Client: The target is a bacterial L-2-amino-thiazoline-4-carboxylic acid hydrolase.

Target sequence: MGLEQKFKMLQMIYAGALTDFVLRMGKEGILEKVTLEKREEQMLNGKIRAAQFGIEKPEGVFLVLSDLFGCADWTVERNDEGIKAQATKCMLCAMAKKTGAQSPCNIFCLDPMEGMMRGLNPDIEFDVRETLWSGQKCTVNVTKKEPVNIRNLSNANLYY

Starting minibinder sequence: NEFDEKARELLKELRRVRDETGDPDLVRELIKENSDFVVEVFEEVHDMIMAGDTESDDGNVAFEIFAIVHKYVFQ

This is the structural model for those sequences.
């Protein structure tokens, strides 16, 4: 078995294992609780995790991980406001649906990616617009947080 | 085609051994005897899902083999 075949094999075994965990946590009624607990850890560890994967730019959070895990066909578009990432296929979502599991999206995909994104730049908004679980694609907008005070200062001098 | 025929044959055998014996070690032996083809099934399931072909009859056969193998060997 060649290296590329072994790599794909491992990607499938990994996706299957995550699906099994989601299924078992759902059956025990603890999926939501565990998801929230892991989210705290993912926000704390995101900078270190991004560094371990060699991720330096926001686009890499989606592209390096999809290349490594083979789970989704993420594409990333940059504009003046930030980035928009989209995926139209996802291995984990498809497996979870076919096995009757609950959604794997927050616990194993979106929250870890948000954690790394905030680790690269804590002043961002990570806005999940749509997921393949309930919609037609995954769409995430990553934008810079607006400064709170700019609007309050703008009109003070206009009336002189 | 030849892959689809082998897959249907393997699924039949996996179901038969599982359902008639209830012995997970016999299921694992059958998986081991077909290990090269099982790798092809894992690749096919991957490629099928990433191509968006998740509902075909042949695809469902491949996915069920994958699910059985994962349950008995990797879980």
């Amino acid at each position: 078995m060649g290296l590329e075949q072994k790599f794909k094999m491992l990607q499938m075994i990994y996706a299957g294992a995550l699906t099994d965990f989601v299924l078992r946590m759902g059956k025990e009624g603890i999926l939501e609780k565990v998801t929230l607990e892991k989210r705290e850890e993912q926000m704390l560890n995101g900078k270190i995790r991004a560094a371990q994967f060699g991720i330096e730019k926001p686009e890499g959070v989606f592209l390096v991980l999809s290349d490594l895990f083979g789970c989704a066909d993420w594409t990333v578009e940059r504009n003046d406001e930030g980035i928009k990432a989209q995926a139209t296929k996802c291995m984990l979502c498809a497996m979870a649906k076919k096995t009757g599991a609950q959604s794997p999206c927050n616990i194993f995909c979106l929250d870890p990616m948000e954690g790394m994104m905030r680790g690269l730049n804590p002043d961002i908004e990570f806005d999940v617009r749509e997921t393949l679980w309930s919609g037609q694609k995954c769409t995430v907008n990553v934008t810079k947080k607006e400064p709170v005070n700019i609007r309050n200062l703008s009109n003070a001098n206009l009336y002189y | 085609n030849e892959f689809d025929e082998k897959a249907r044959e393997l699924l039949k055998e996996l179901r038969r051994v599982r359902d008639e014996t209830g012995d997970p070690d016999l299921v694992r032996e059958l998986i081991k005897e077909n290990s090269d083809f099982v790798v092809e099934v894992f690749e096919e399931v991957h490629d099928m899902i990433m191509a968006g072909d998740t509902e075909s009859d042949d695809g469902n056969v491949a996915f069920e083999i994958f699910a059985i193998v994962h349950k008995y060997v990797f879980q």

Consultant: Every structure and binding outcome here is computed from a modelled interface, not measured.

Client: The first round is His46→Leu, in the binder's second helix, where the histidine lies against the target's Lys8, Met12 and Met91. Is the variant a poorer binder than the starting design?

Consultant: Yes, it is predicted to be far poorer, so the start remains the incumbent. Leucine keeps the Lys8 and Met12 contacts but loses Met91, and the salt bridge from binder Asp47 to Lys8 disappears. A branched aliphatic side chain probably spans this site less well than a flat ring.

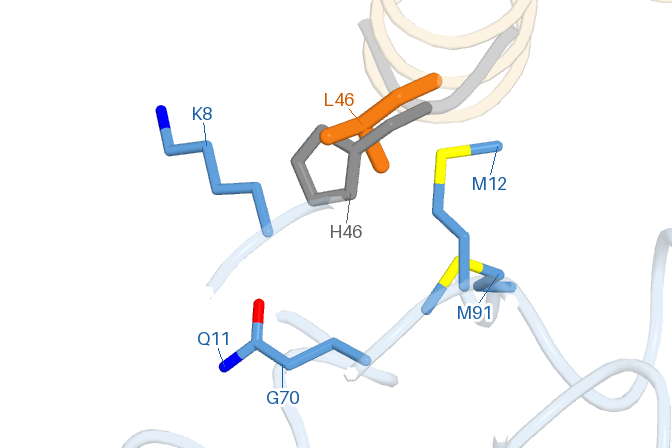
His46→Leu beside target Lys8, Met12 and Met91, with the old side chain gray, the new one orange and target residues blue. In every panel, a dashed line is a polar contact in that particular model; only those that persist from model to model count as bonds in the text.

Client: Next is Phe66→Tyr/Gln75→Met. Phe66, in the third helix, touches target Met12 and Met95, while the terminal Gln75 touches target Asp20. Does the pair raise, lower or preserve binding?

Consultant: It preserves predicted binding, and the incumbent stays. Tyr66 keeps both methionine contacts and adds hydrogen bonds to the target backbone at Met12 and Gly16, while Met75 touches Ala17 and Asp20. New hydrogen bonds need not bring a net gain, since burying a hydroxyl costs it its contact with water. The swaps could also offset each other.

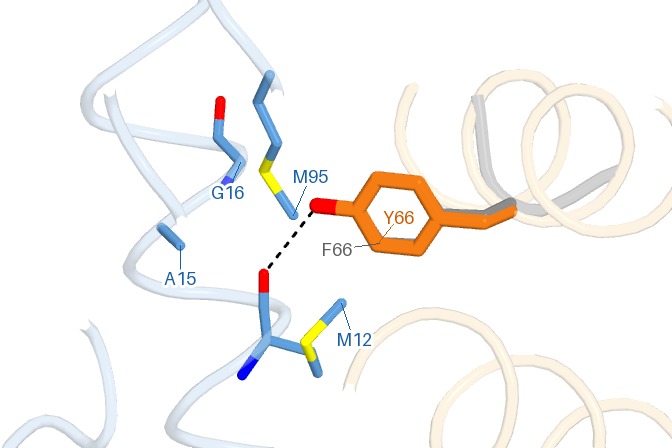
Phe66→Tyr near target Met12, Gly16 and Met95.

Client: In Phe42→Tyr/Asp47→Glu, the original phenylalanine rests against target Met9 and Met12, and the aspartate forms that salt bridge with Lys8. Would you keep the variant or drop it?

Consultant: Drop it; predicted binding suffers badly. Tyr42 touches the same methionines, but Glu47 has no lasting hold on the target. Contacts shift further away too, with binder Gln75 gaining hydrogen bonds to target Asp20 and Arg24. A hydroxyl in greasy surroundings or the lost bridge could be responsible.

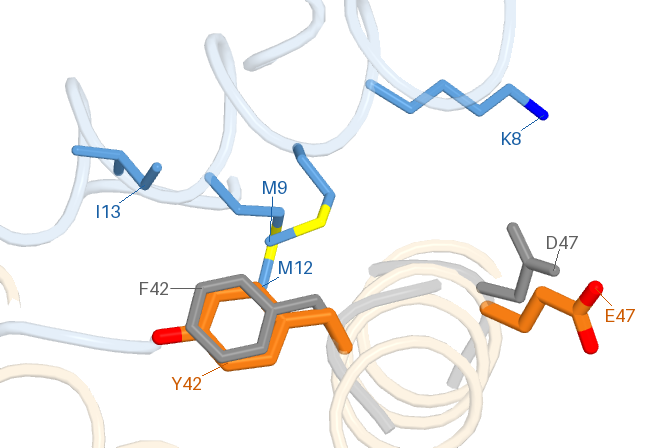
Phe42→Tyr/Asp47→Glu with target Lys8, Met9, Met12 and Ile13.

Client: Binder Glu43 hydrogen-bonds to target Gln5 and lies against Lys8. Should Glu43→Lys be avoided?

Consultant: Yes, predicted binding drops. Lys43 makes no persistent contact, and the bridge from binder Asp47 to Lys8 goes as well. A positive charge is probably unwelcome so near the target's own lysine.

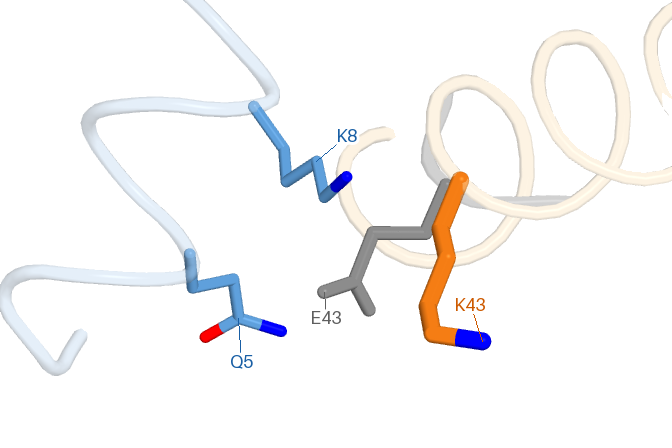
Glu43→Lys near target Gln5 and Lys8.

Client: Pro24→Ala changes a residue in the binder's second helix that has no regular contact with the target. Is this a poorer binder than the incumbent?

Consultant: No, the prediction is an equivalent binder, and the swap is not adopted. Alanine stays clear of the target too, which likely explains the indifference.

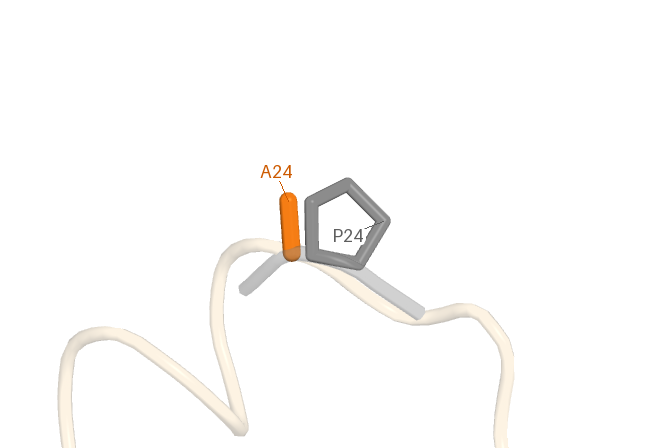
Pro24→Ala, with no target residue close enough to be drawn.

Client: Ala51→Gly/Gly52→Phe alters the end of that helix and the following loop, where both residues only graze target Lys89. What happens to binding?

Consultant: The pair lowers it sharply in the prediction. The new residues still only brush Lys89, and binder Glu43 loses touch with target Lys8, which hardly explains so large a fall. The cause may be the binder's own shape: glycine destabilizes helices, and phenylalanine cannot easily adopt the backbone angles that glycine allows in a turn.

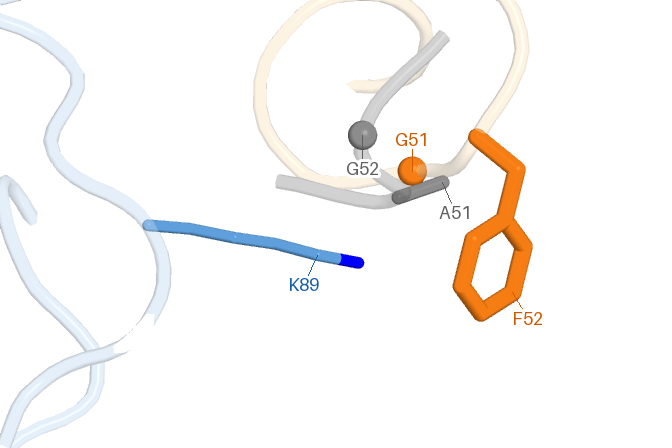
Ala51→Gly/Gly52→Phe beside target Lys89.

Client: Now His46→Tyr/Phe66→Tyr. The histidine touches target Lys8, Met12 and Met91, and the phenylalanine touches Met12 and Met95. Keep or drop?

Consultant: Keep it; predicted binding improves, and this becomes the incumbent. Tyr46 retains the histidine's partners and hydrogen-bonds to the backbone of target Gly70, while Tyr66 again bonds to the backbone at Met12 and Gly16. Both rings cover nonpolar surface and place a hydroxyl by the target's main chain. The earlier neutral result with Tyr66 hints that Tyr46 matters more, but neither swap appears alone.

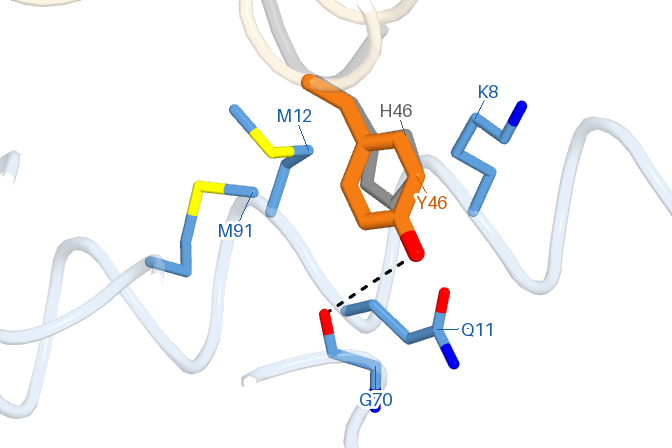
His46→Tyr with target Lys8, Met12, Gly70 and Met91.

Client: Binder Val45, in the second helix, sits against target Met12. Should Val45→Phe be avoided?

Consultant: Yes, predicted binding falls steeply. The model cannot place this variant on the target with confidence, so its contacts are unknown. Binder residues 42, 46 and 66 already surround Met12, and there is probably no room for another ring.

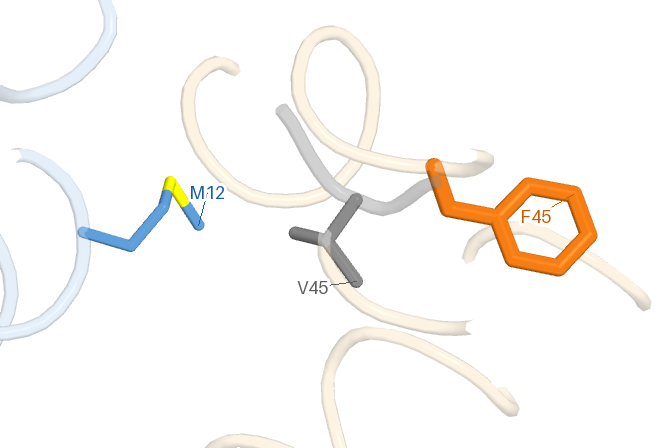
Val45→Phe near target Met12, with the variant laid onto the earlier design's pose.

Client: Phe42→Trp returns to the ring that touches target Met9 and Met12. Is the variant poorer than the incumbent?

Consultant: Yes, a much poorer binder by prediction. Tryptophan keeps those contacts and reaches Ile13, but binder Tyr46 loses its hydrogen bond to target Gly70. The bulkier ring may push the surfaces out of register. Together with the tyrosine variant, this suggests a site closely fitted to phenylalanine.

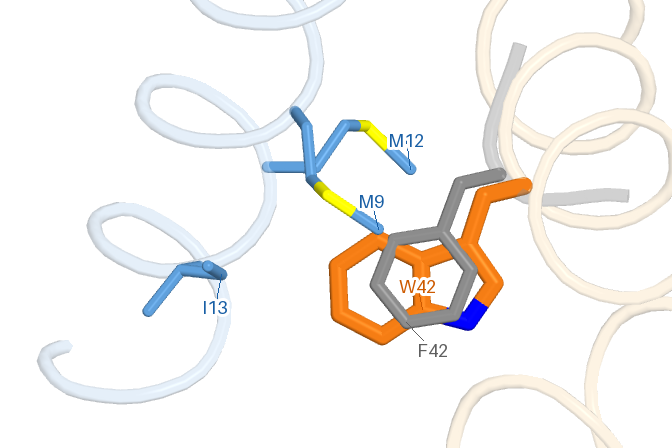
Phe42→Trp beside target Met9, Met12 and Ile13.

Client: Take Ala51→Ser/Tyr66→His. The alanine skims target Lys89; the tyrosine touches Met12 and Met95 and bonds to the backbone at Met12 and Gly16. Is binding raised, lowered or preserved?

Consultant: It is predicted to be greatly lowered, and no reliable bound arrangement emerges. Histidine is smaller and more polar than phenylalanine or tyrosine, so it may fit poorly between the methionines. Serine could also weaken the helix end, and the two effects cannot be separated.

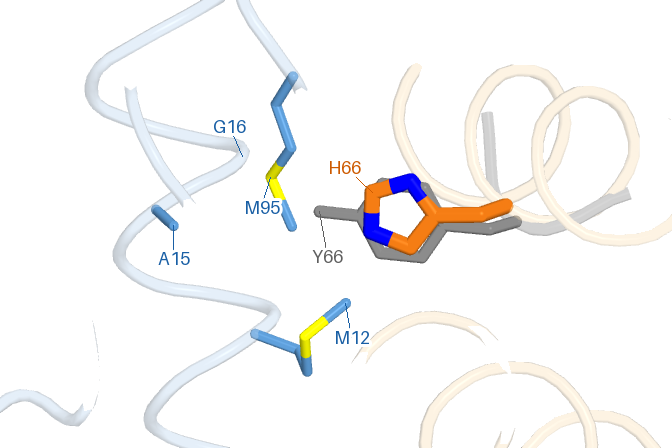
Tyr66→His near target Met12, Gly16 and Met95.

Client: In the incumbent, binder Met50 contacts target Ala72, Asp73, Lys89 and Met91. Would you keep Met50→Ile?

Consultant: Drop it; modelled binding suffers heavily. Ile50 gives up that packing, leaving only a backbone hydrogen bond to Lys89, and binder Tyr46 loses its bond to target Gly70. Methionine's long, flexible chain seems to reach along these target loops in a way that the shorter, branched isoleucine cannot.

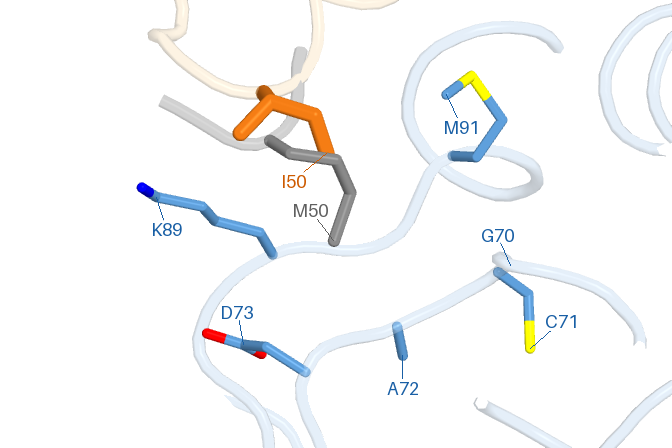
Met50→Ile with target Ala72, Asp73, Lys89 and Met91.

Client: Its neighbour Ile49 nestles against target Met91 and Ala94. Should Ile49→Gly be avoided?

Consultant: Yes, the predicted loss is large. Glycine has no side chain, and both contacts vanish. That probably leaves a gap over a hydrophobic patch and may loosen the binder's helix too.

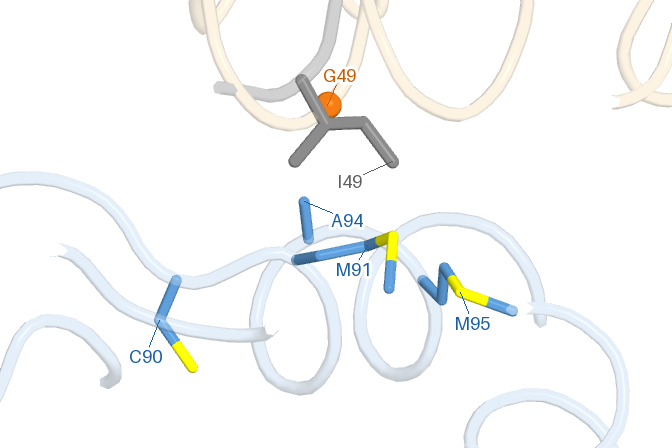
Ile49→Gly near target Met91 and Ala94.

Client: With Val39→Asn/Glu43→Val, the original valine touches target Gln5 and Met9, and the glutamate bonds to Gln5 and touches Lys8. Is this a poorer binder?

Consultant: Yes, it is expected to be poorer. Asn39 touches Met1 and Met9, while Val43 stays against Gln5 and Lys8 without the hydrogen bond. Both variants lacking Glu43 lose that bond and fare worse, which suggests it is useful, though a polar asparagine beside methionines may share the blame here.

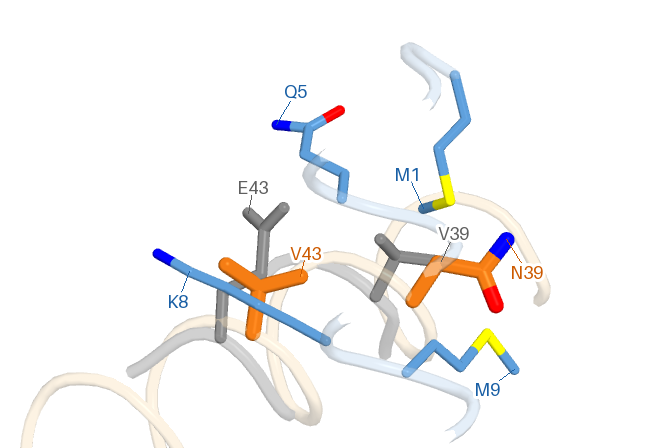
Val39→Asn/Glu43→Val with target Met1, Gln5, Lys8 and Met9.

Client: Binder His70, in the third helix, lies over target Ile13, Gly16 and Ala17 and hydrogen-bonds to the backbone at Ile13 and Ala17. What does His70→Phe do to binding?

Consultant: It lowers predicted binding. Phenylalanine touches Gly16, Ala17 and Asp20 but loses Ile13 and the backbone bonds, and a new bond from binder Gln75 to Asp20 does not compensate. This stretch of target helix seems to prefer a ring that can hydrogen-bond.

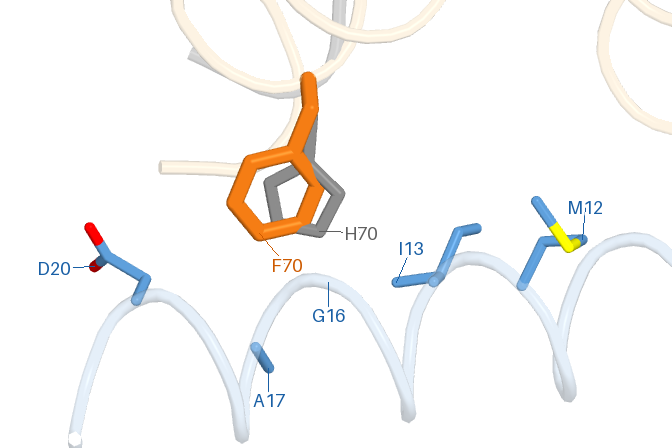
His70→Phe beside target Ile13, Gly16, Ala17 and Asp20.

Client: Gly59, early in the binder's third helix, makes no sustained contact with the target. Would you keep Gly59→Phe or drop it?

Consultant: Keep it; predicted binding improves, making this the incumbent, with both tyrosines retained. Phe59 settles against target Lys98, which binder Thr54, Asn60 and Phe63 already engage. The ring probably covers the lysine's hydrocarbon stem, and replacing a helical glycine may also steady the binder.

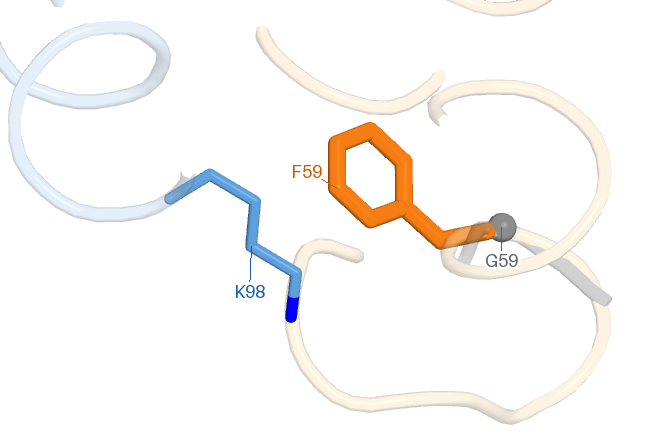
Gly59→Phe next to target Lys98.

Client: Consider Tyr46→Ile/Phe74→Val. The tyrosine touches target Lys8, Met12 and Met91 and bonds to Gly70; the phenylalanine touches Ile13. Should this pair be avoided?

Consultant: Yes, computed binding drops a long way. Val74 still touches Ile13, but Ile46 keeps only Lys8 and Met12, losing Met91 and the hydrogen bond. That echoes leucine at position 46 and suggests a ring is needed to reach Met91, although the smaller residue at 74 may contribute.

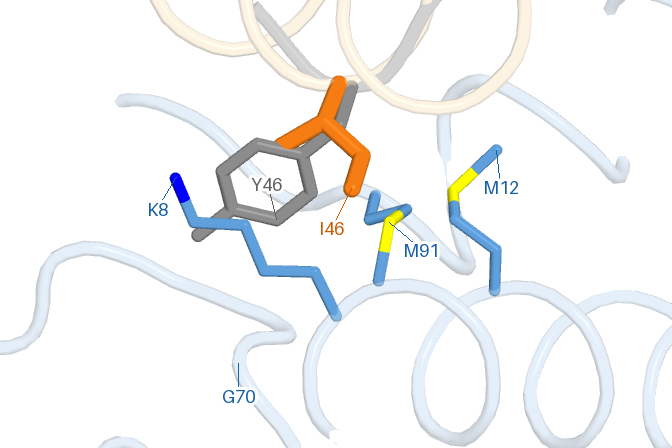
Tyr46→Ile with target Lys8, Met12, Gly70 and Met91.

Client: Pro24→Ala comes up on the present incumbent, where the proline still sits away from the target. Is the variant a poorer binder?

Consultant: No, it is again predicted to be equivalent. Alanine forms no lasting contact either, so the position seems to matter little, and the proline stays.

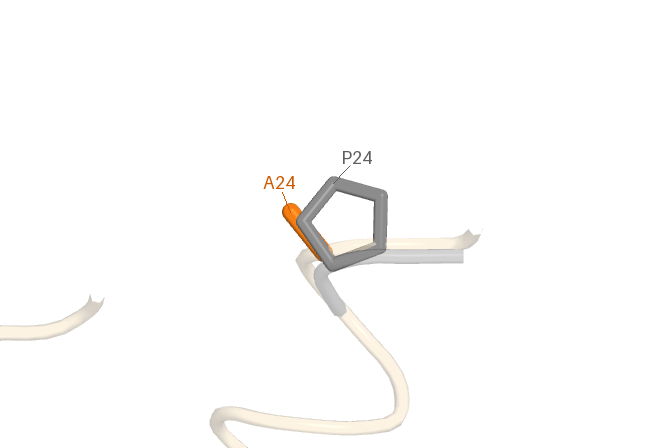
Pro24→Ala, with no target residue near enough to show.

Client: Which design is best overall?

Consultant: The one carrying His46→Tyr/Gly59→Phe/Phe66→Tyr. It is predicted to bind better than the start, with a confidently modelled interface.

Final sequence: NEFDEKARELLKELRRVRDETGDPDLVRELIKENSDFVVEVFEEVYDMIMAGDTESDDFNVAFEIYAIVHKYVFQ

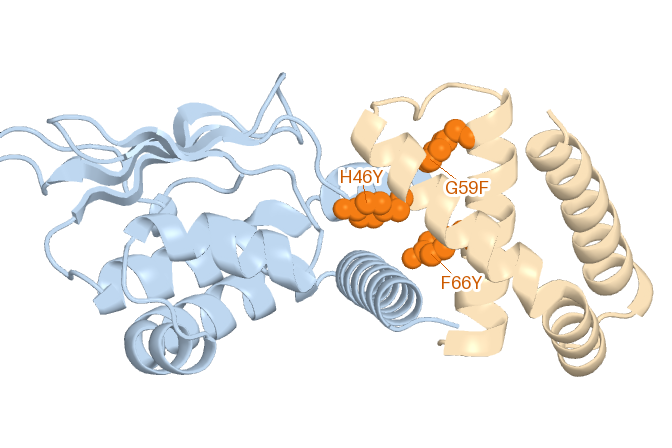
The final complex, with the target pale blue, the binder pale orange and side chains that differ from the start as orange spheres.

Client: What does this target want from a binder?

Consultant: The predictions favor close hydrophobic packing over the target's Met9, Met12, Met91 and Met95. On the binder's second helix, that means phenylalanine at 42, a compact valine at 45, isoleucine at 49 and a flexible methionine at 50. Where target backbone is within reach, they favor rings that hydrogen-bond: His70, and Tyr46 together with Tyr66. At the edges, they favor binder Glu43 facing target Gln5 and Lys8, and Phe59 joining binder Asn60 and Phe63 around target Lys98.

They disfavor extra bulk at binder positions 42 and 45, branched aliphatic residues at 46, shortening 49 or 50, a positive charge at 43 and phenylalanine at 70. Disturbing the turn at 51 and 52 or putting histidine at 66 also looks risky, though that evidence comes only from paired swaps.